Researcher: The target is a DinB superfamily protein from Bacteroidota, possibly a single domain of it: MLGTEFKEQAIYRMEESRKRVLACLDLVPEERIWEQPNPALNSIGNLVLHLCGNITQYILTTLGGAADHRNRDAEFSTRGGKNRAELKTVFDSVLQQSINRIASATDQELALVKSVQVYELTGIGIILHVTEHLSYHTGQIALLTKLITAEDLGFYKGLDLNKKHQ

The starting binder is a nanobody, numbered sequentially along its chain: QVQLVESGGGLVQAGGSLRLSCAASGYIDGIYTMGWYRQAPGKERELVAGIFTDNGFTYYADSVKGRFTISRDNAKNTVYLQMNSLKPEDTAVYYCAARSPGGGGLKYWGQGTQVTVSS

Predicted starting complex, target first:
Amino acid sequence: MLGTEFKEQAIYRMEESRKRVLACLDLVPEERIWEQPNPALNSIGNLVLHLCGNITQYILTTLGGAADHRNRDAEFSTRGGKNRAELKTVFDSVLQQSINRIASATDQELALVKSVQVYELTGIGIILHVTEHLSYHTGQIALLTKLITAEDLGFYKGLDLNKKHQ
Amino acid sequence: QVQLVESGGGLVQAGGSLRLSCAASGYIDGIYTMGWYRQAPGKERELVAGIFTDNGFTYYADSVKGRFTISRDNAKNTVYLQMNSLKPEDTAVYYCAARSPGGGGLKYWGQGTQVTVSS
Repeated sequence: MLGTEFKEQAIYRMEESRKRVLACLDLVPEERIWEQPNPALNSIGNLVLHLCGNITQYILTTLGGAADHRNRDAEFSTRGGKNRAELKTVFDSVLQQSINRIASATDQELALVKSVQVYELTGIGIILHVTEHLSYHTGQIALLTKLITAEDLGFYKGLDLNKKHQ
Repeated sequence: QVQLVESGGGLVQAGGSLRLSCAASGYIDGIYTMGWYRQAPGKERELVAGIFTDNGFTYYADSVKGRFTISRDNAKNTVYLQMNSLKPEDTAVYYCAARSPGGGGLKYWGQGTQVTVSS
């Protein structure tokens, strides 16, 4: 049951980030999606492609056994080509496939060490990395979205986050 | 407290279909996810499918993807599992489960419904 709990928690957090990225993409003007705010920053489009590449490589390739076709450099050098709808479709598809693959992971797979990039990670390590990395870049996308739009994103609207428990 | 009641299990020939239902009652306002699990004899309980109550996002174990569909009737607080192209390997007790806020909070279980797929 511990492995099942771990997978369900990871799925919950990945779905939380999925909703947030899609909401940001809905708010950002089309013409600003590929904009680099300055030369040291990646665009929202870059960050979405990067998330897709990372999640695909870690979950679908390394955990799931699919062929590795990632071109990481292209995620950061791309300056256009996909519009809002196309980015949402690719991102949603990657998240859906990856959440399904996490749901299928066995206890043996969670414990098994595999190589990805320069790292050696268990299935737990792979899933934890993806969950954390997705949240990290979701935060960057949300920050850029607020800089561009000046909108409150409302991620916690209606929740009493001051509630305490004994 | 949340109470979950499954129904719709039974005996079916391989290649056939069944639809499971899970009705939730009690303090249900806090439920964020509902899902189906199964336990075959001598095996651990495994996730089959899940659904998020706020936006209807679904996910499936690979072993059932394309054959099973999870859905929810929000008005009735009922979750369904449509099981098509059933295989003997799908034979198990099927359990409904629900989670409270935060995705990792309280987890409630039904009593289970038997599904038997004969070859």

Where does it sit?

Modeller: On a mostly helical surface, including the target's stretch from T4 to K19 and another from Q96 to S104. Its three CDR loops and several framework residues make contact. All structures and binding effects here come from prediction, with no laboratory measurement behind them.

Researcher: The first candidate is F52R. In the binder's CDR2, F52 rests against the target's I11, Y12 and E15.

Modeller: It ranks far worse than the starting design, our incumbent, and has no reliable docking position. Arginine could in principle pair with E15, but probably cannot replace a flat, nonpolar ring against I11 and Y12.

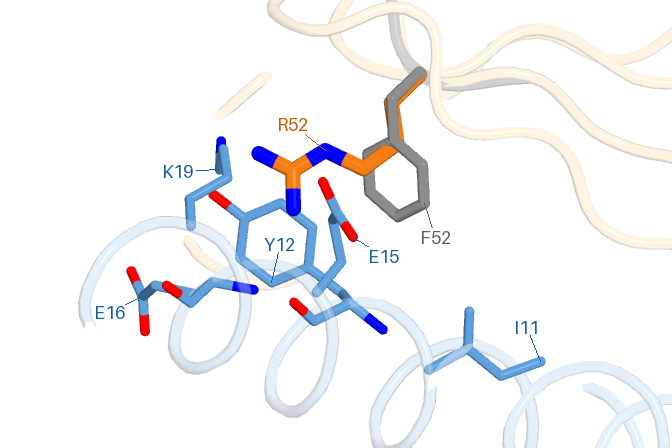
F52R laid onto the earlier pose near target I11, Y12 and E15, with the old side chain gray, the new one orange and target residues blue. In every panel, a dashed line is a polar contact in that particular model; only those that persist from model to model count as bonds in the text.

Researcher: What about G103P in CDR3? The glycine's backbone hydrogen-bonds to the target's Q9.

Modeller: It is predicted to be harmless, with no real gain, so the incumbent stays. Proline lies against the target's Y12 instead, perhaps trading one modest contact for another.

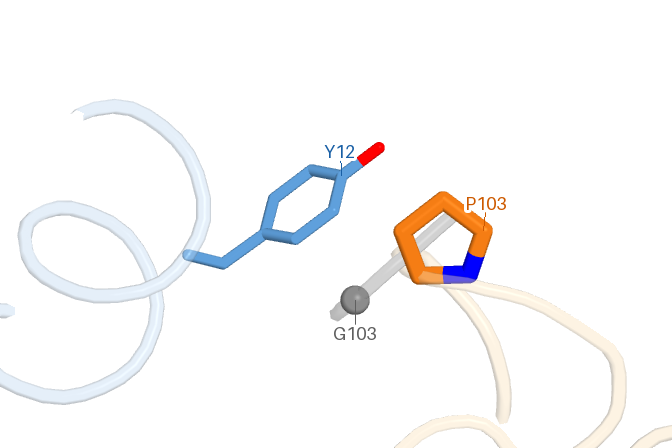
G103P beside target Y12.

Researcher: And Y59R? This CDR2 tyrosine touches the target's I11 and I99.

Modeller: That is a large predicted loss, leaving the binder's placement uncertain. Two isoleucines offer a greasy surface and nothing to satisfy a charge, which likely makes arginine a poor fit.

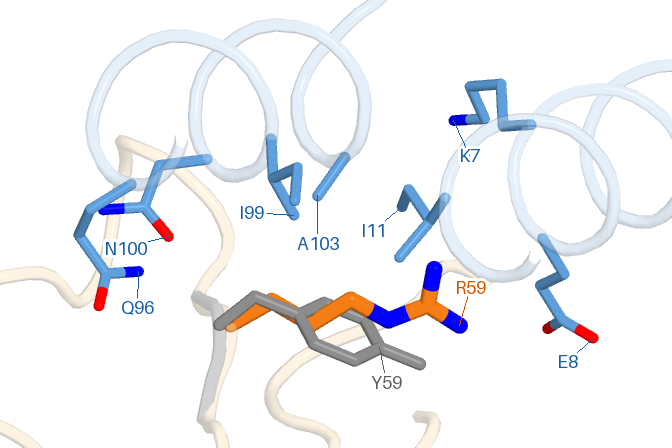
Y59R laid onto the earlier pose near target I11, I99 and A103.

Researcher: Suppose F52Y comes with T58A. F52 covers the target's I11, Y12 and E15, while T58, also in CDR2, bonds through its backbone to Q96.

Modeller: The pair ranks far worse, and no dependable complex emerges. Alanine keeps the backbone groups, so the added hydroxyl at 52 is a suspect, but this candidate cannot separate the two.

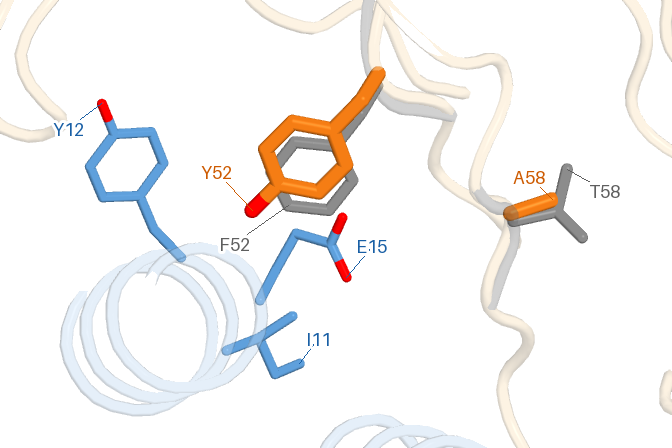
F52Y and T58A, with target I11, Y12 and E15.

Researcher: How does F57H fare? F57, in CDR2, spans the target's E15, R18, Q96 and I99.

Modeller: It is expected to be a weaker binder. Histidine hydrogen-bonds to E15 and still touches R18, but leaves Q96 and I99, and the binder's F52 loses Y12. The new bond apparently does not repay the lost packing.

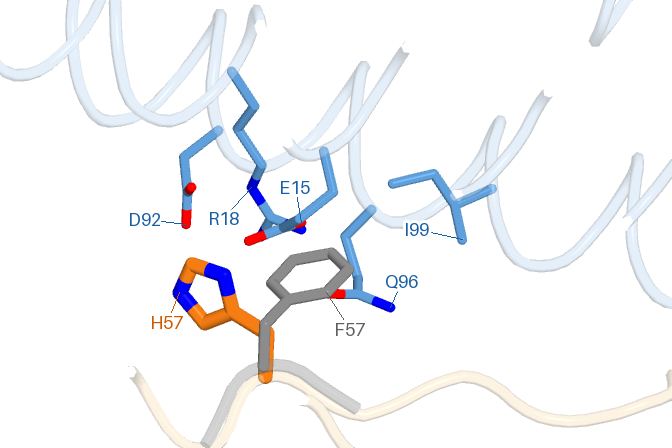
F57H among target E15, R18, Q96 and I99.

Researcher: Take F52Y alone, changing the ring that meets the target's I11, Y12 and E15.

Modeller: It is predicted to impair binding severely, with no trustworthy pose. So this substitution is enough for a large loss without T58A. The spot may lack room for a hydroxyl, or a partner for it.

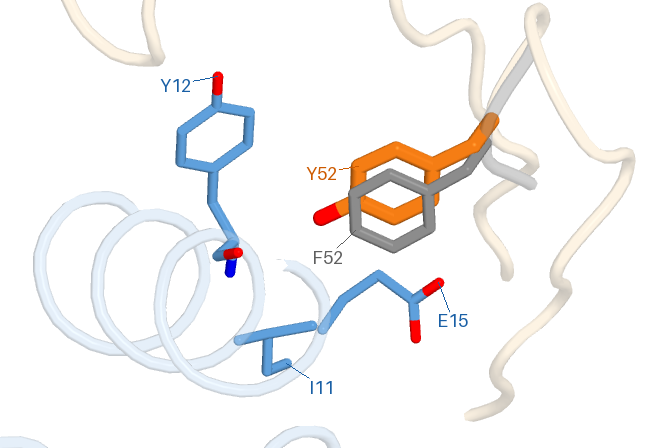
F52Y beside target I11, Y12 and E15.

Researcher: What of F57W with K107R? F57 contacts the target's E15, R18, Q96 and I99, and K107 in CDR3 forms a salt bridge with E8.

Modeller: Together they rank far worse, and the binder finds no convincing position. Arginine preserves the charge and tryptophan might crowd the site, but neither can be blamed individually.

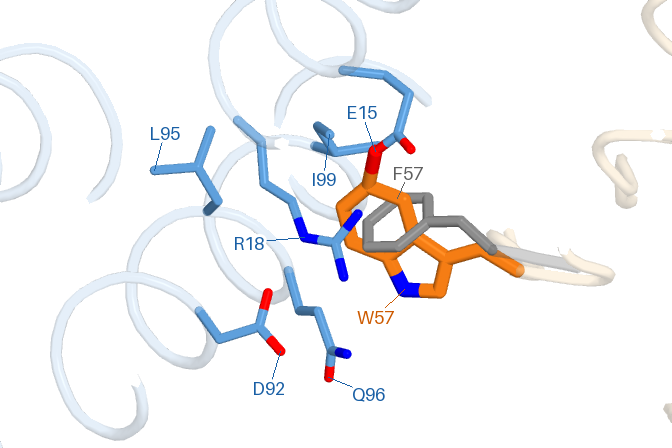
F57W near target E15, R18, Q96 and I99.

Researcher: Next is D54L with Y59F, both in CDR2. D54 pairs with the target's K19, and Y59 leans on I11 and I99.

Modeller: The predicted loss is large, and the docking is unresolved. Leucine cannot make the salt bridge and phenylalanine lacks the hydroxyl; either omission, or both, could matter.

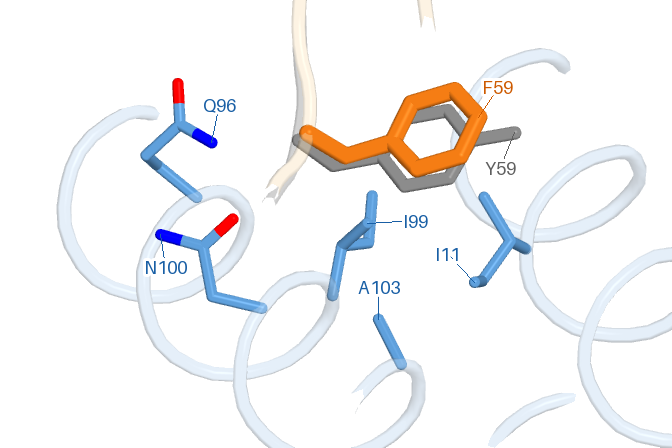
Y59F laid onto the earlier pose near target I11, I99 and N100.

Researcher: And F57D, replacing the ring that lies across the target's E15, R18, Q96 and I99?

Modeller: It is predicted to be harmful. Aspartate keeps only the contact with E15, putting two negative charges together. Repulsion and reduced nonpolar coverage probably both contribute.

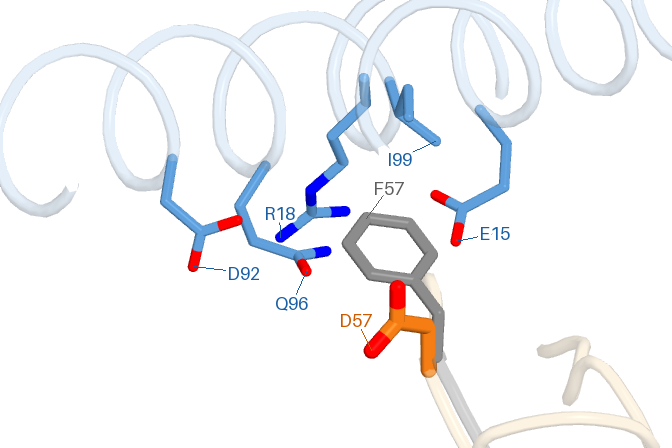
F57D among target E15, R18, Q96 and I99.

Researcher: In CDR1, Y32 packs against the target's Y12. What does Y32S do?

Modeller: It ranks better and becomes the incumbent. Serine only grazes Y12, but the backbone of the binder's G102 gains hydrogen bonds to the target's Y12 and R13. Removing the bulky ring may let CDR3 settle closer to the helix.

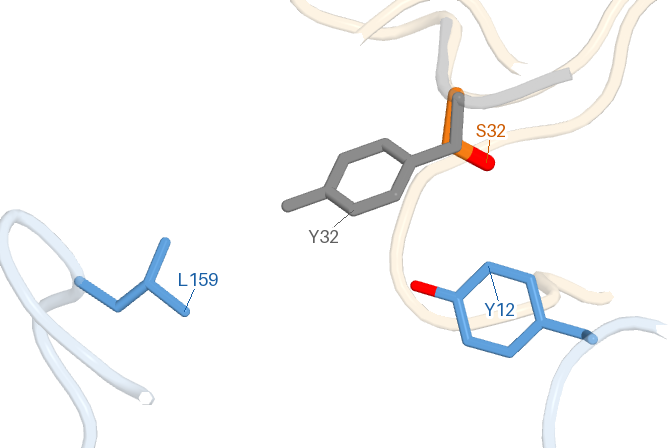
Y32S with target Y12 and L159.

Researcher: On that design, consider F57Y with Y59E. F57 touches the target's E15, R18, Q96 and I99, and Y59 touches I11 and I99.

Modeller: This is expected to be a much weaker binder, with no credible pose. A charge against the isoleucines is a plausible cause, echoing Y59R, though the hydroxyl at 57 could contribute.

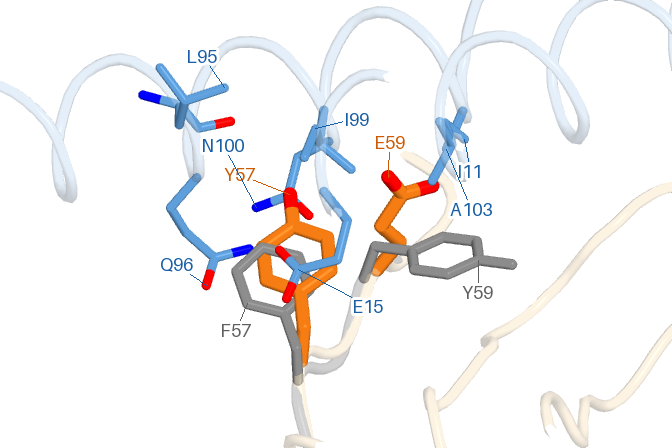
F57Y and Y59E laid onto the earlier pose near target I11, E15, Q96 and I99.

Researcher: What about F57M, at that same contact with the target's E15, R18, Q96 and I99?

Modeller: It is a predicted gain, and joins S32 in the incumbent. Methionine lies against E15 and Q96, and the framework contacts rearrange. The binder's E44 leaves the like-charged D107 and hydrogen-bonds to the backbone of the target's M1, which R45 now touches. The binder's L47 moves from A103 to E8, and D62 loses its backbone bond to S104. A flexible, nonpolar chain may allow better seating while avoiding the polarity of histidine or aspartate.

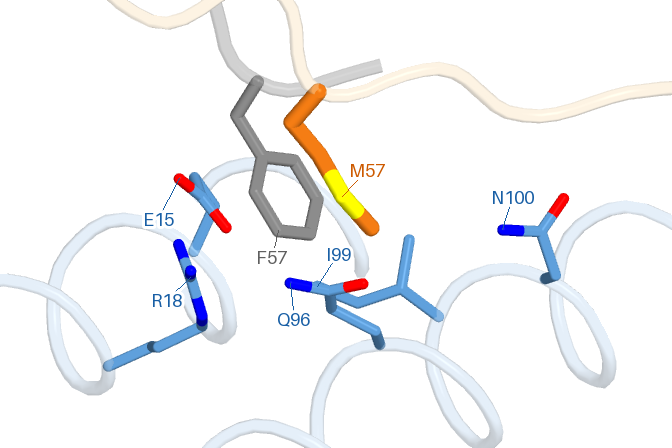
F57M among target E15, R18, Q96 and I99.

Researcher: Now G104T, in CDR3, where the glycine just brushes the target's Q9.

Modeller: It ranks far worse. Threonine makes no lasting contact. The binder's E44 returns toward the target's D107, L47 shifts back to A103 and D62 regains its bond to S104, while the hydrogen bonds from T58 to N100 and Y59 to E8 disappear. The loop may need glycine's freedom to bend.

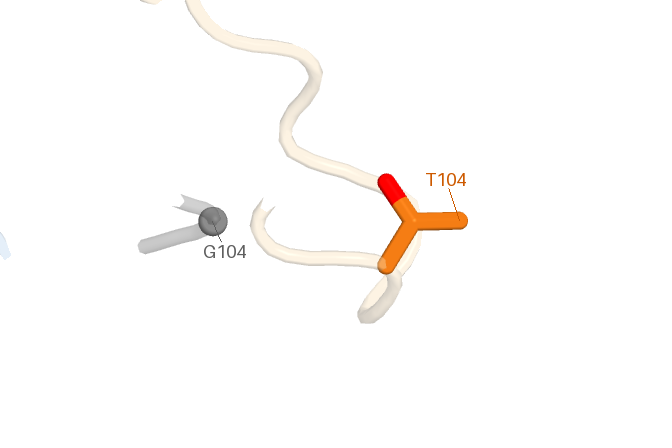
G104T, with the old binder laid onto the new pose and no target residue close enough to draw.

Researcher: And N55T with P101K? N55 in CDR2 hydrogen-bonds to the target's E15, and P101 in CDR3 hardly reaches Y12.

Modeller: The pair is predicted to improve binding, so both enter the incumbent. Threonine keeps the E15 bond and adds packing against K19, while lysine remains marginal at Y12. The extra packing could explain the gain, but so could a change in the loop once proline is gone.

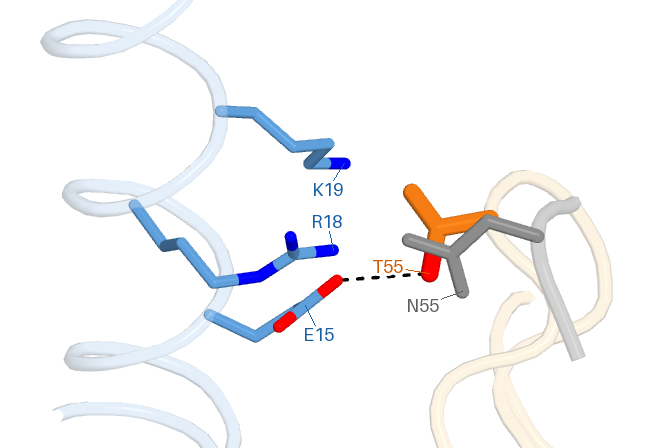
N55T beside target E15, R18 and K19.

Researcher: What happens with Y59M? By now Y59 hydrogen-bonds to the target's E8 and packs against E8, I11, I99, N100 and A103.

Modeller: It is predicted to be very harmful. Methionine retains only I11 and A103. The binder's T58 and Y60 lose their backbone bonds to N100, although G103 gains one to Y12. Being nonpolar seems insufficient here, where tyrosine supplies both a broad ring and a hydroxyl.

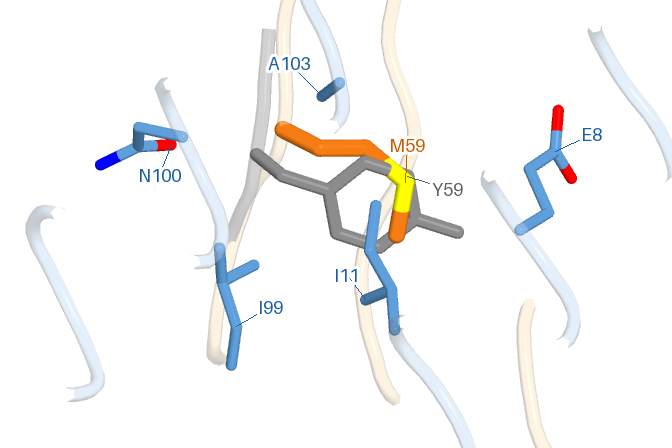
Y59M among target E8, I11, I99, N100 and A103.

Researcher: And F52D, where the ring still sits on the target's I11, Y12 and E15?

Modeller: It ranks far worse and cannot be placed with confidence. Aspartate removes the ring and would bring negative charge near E15. All three replacements are more polar than phenylalanine, suggesting this patch needs a nonpolar partner.

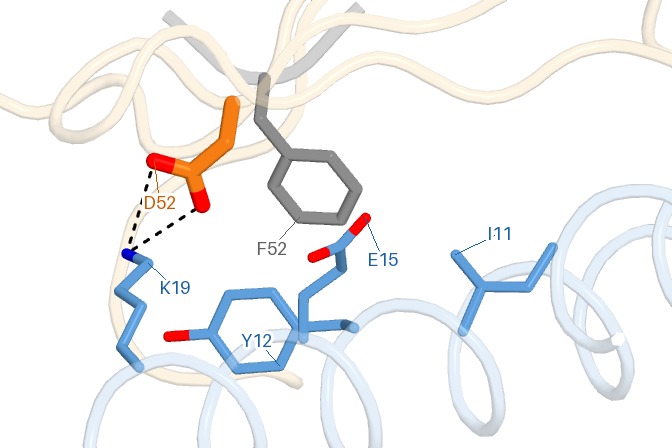
F52D near target I11, Y12, E15 and K19.

Researcher: R99 in CDR3 forms salt bridges with the target's E5 and E8, and packs on E8. What about R99H?

Modeller: That brings a large predicted loss, and the pose shifts. Histidine touches and hydrogen-bonds to E8, but both salt bridges go. So do the binder's Y37 packing on E8 and the backbone bonds from T58 to N100 and G102 to R13. Histidine is probably too short and too seldom charged to hold both glutamates.

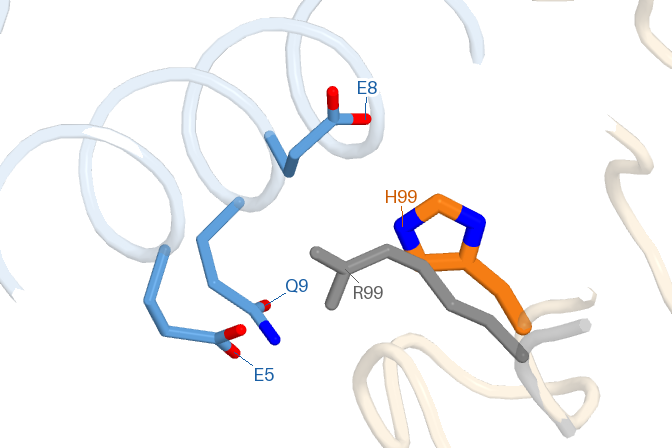
R99H near target E5, E8 and Q9.

Researcher: And R99K, at the same pair of target glutamates, E5 and E8?

Modeller: It ranks worse, though less severely. Lysine keeps the salt bridge and packing with E8 but misses E5. The binder's Y59 also loses E8, and W109 loses the target's M1. Charge seems to be only part of the requirement, since arginine's broad tip can engage two carboxylates.

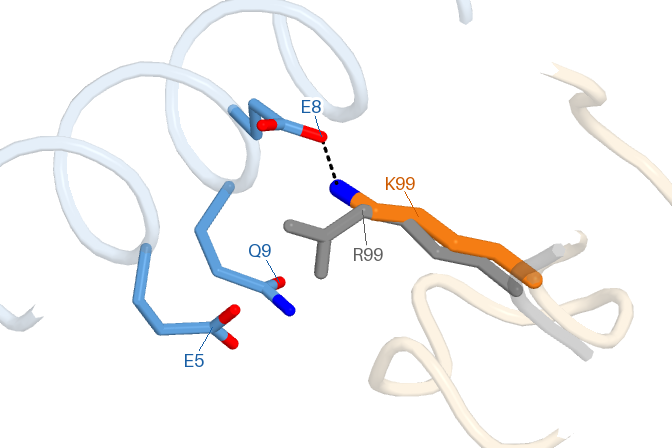
R99K near target E5, E8 and Q9.

Researcher: Which design comes out best overall?

Modeller: The one carrying Y32S, N55T, F57M and P101K. It ranks far better than the start, and its predicted interface is confident: QVQLVESGGGLVQAGGSLRLSCAASGYIDGISTMGWYRQAPGKERELVAGIFTDTGMTYYADSVKGRFTISRDNAKNTVYLQMNSLKPEDTAVYYCAARSKGGGGLKYWGQGTQVTVSS

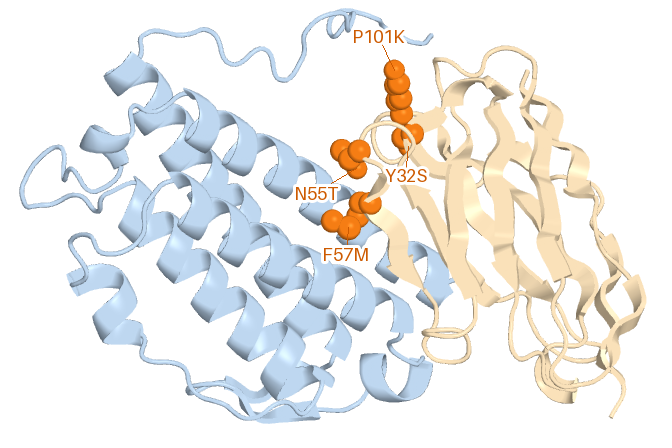
The final complex, with the target pale blue, the binder pale orange and side chains differing from the start as orange spheres.

Researcher: What does this target want from a binder?

Modeller: The predictions favor three anchors: phenylalanine at 52 against the target's I11, Y12 and E15; tyrosine at 59, covering I11 and I99 and bonding to E8; and arginine at 99, bridging E5 and E8. Around them, they favor flexible, nonpolar methionine at 57, a small residue at 32 and glycine at 104, with the CDR3 backbone bonding to the target's Q9, Y12 and R13. The binder's D54 and T55 meet K19, and T55 also bonds to E15, though neither is assessed alone.

They disfavor charge at 52 or 59, even an added hydroxyl at 52, histidine or aspartate at 57, and shorter replacements for arginine at 99.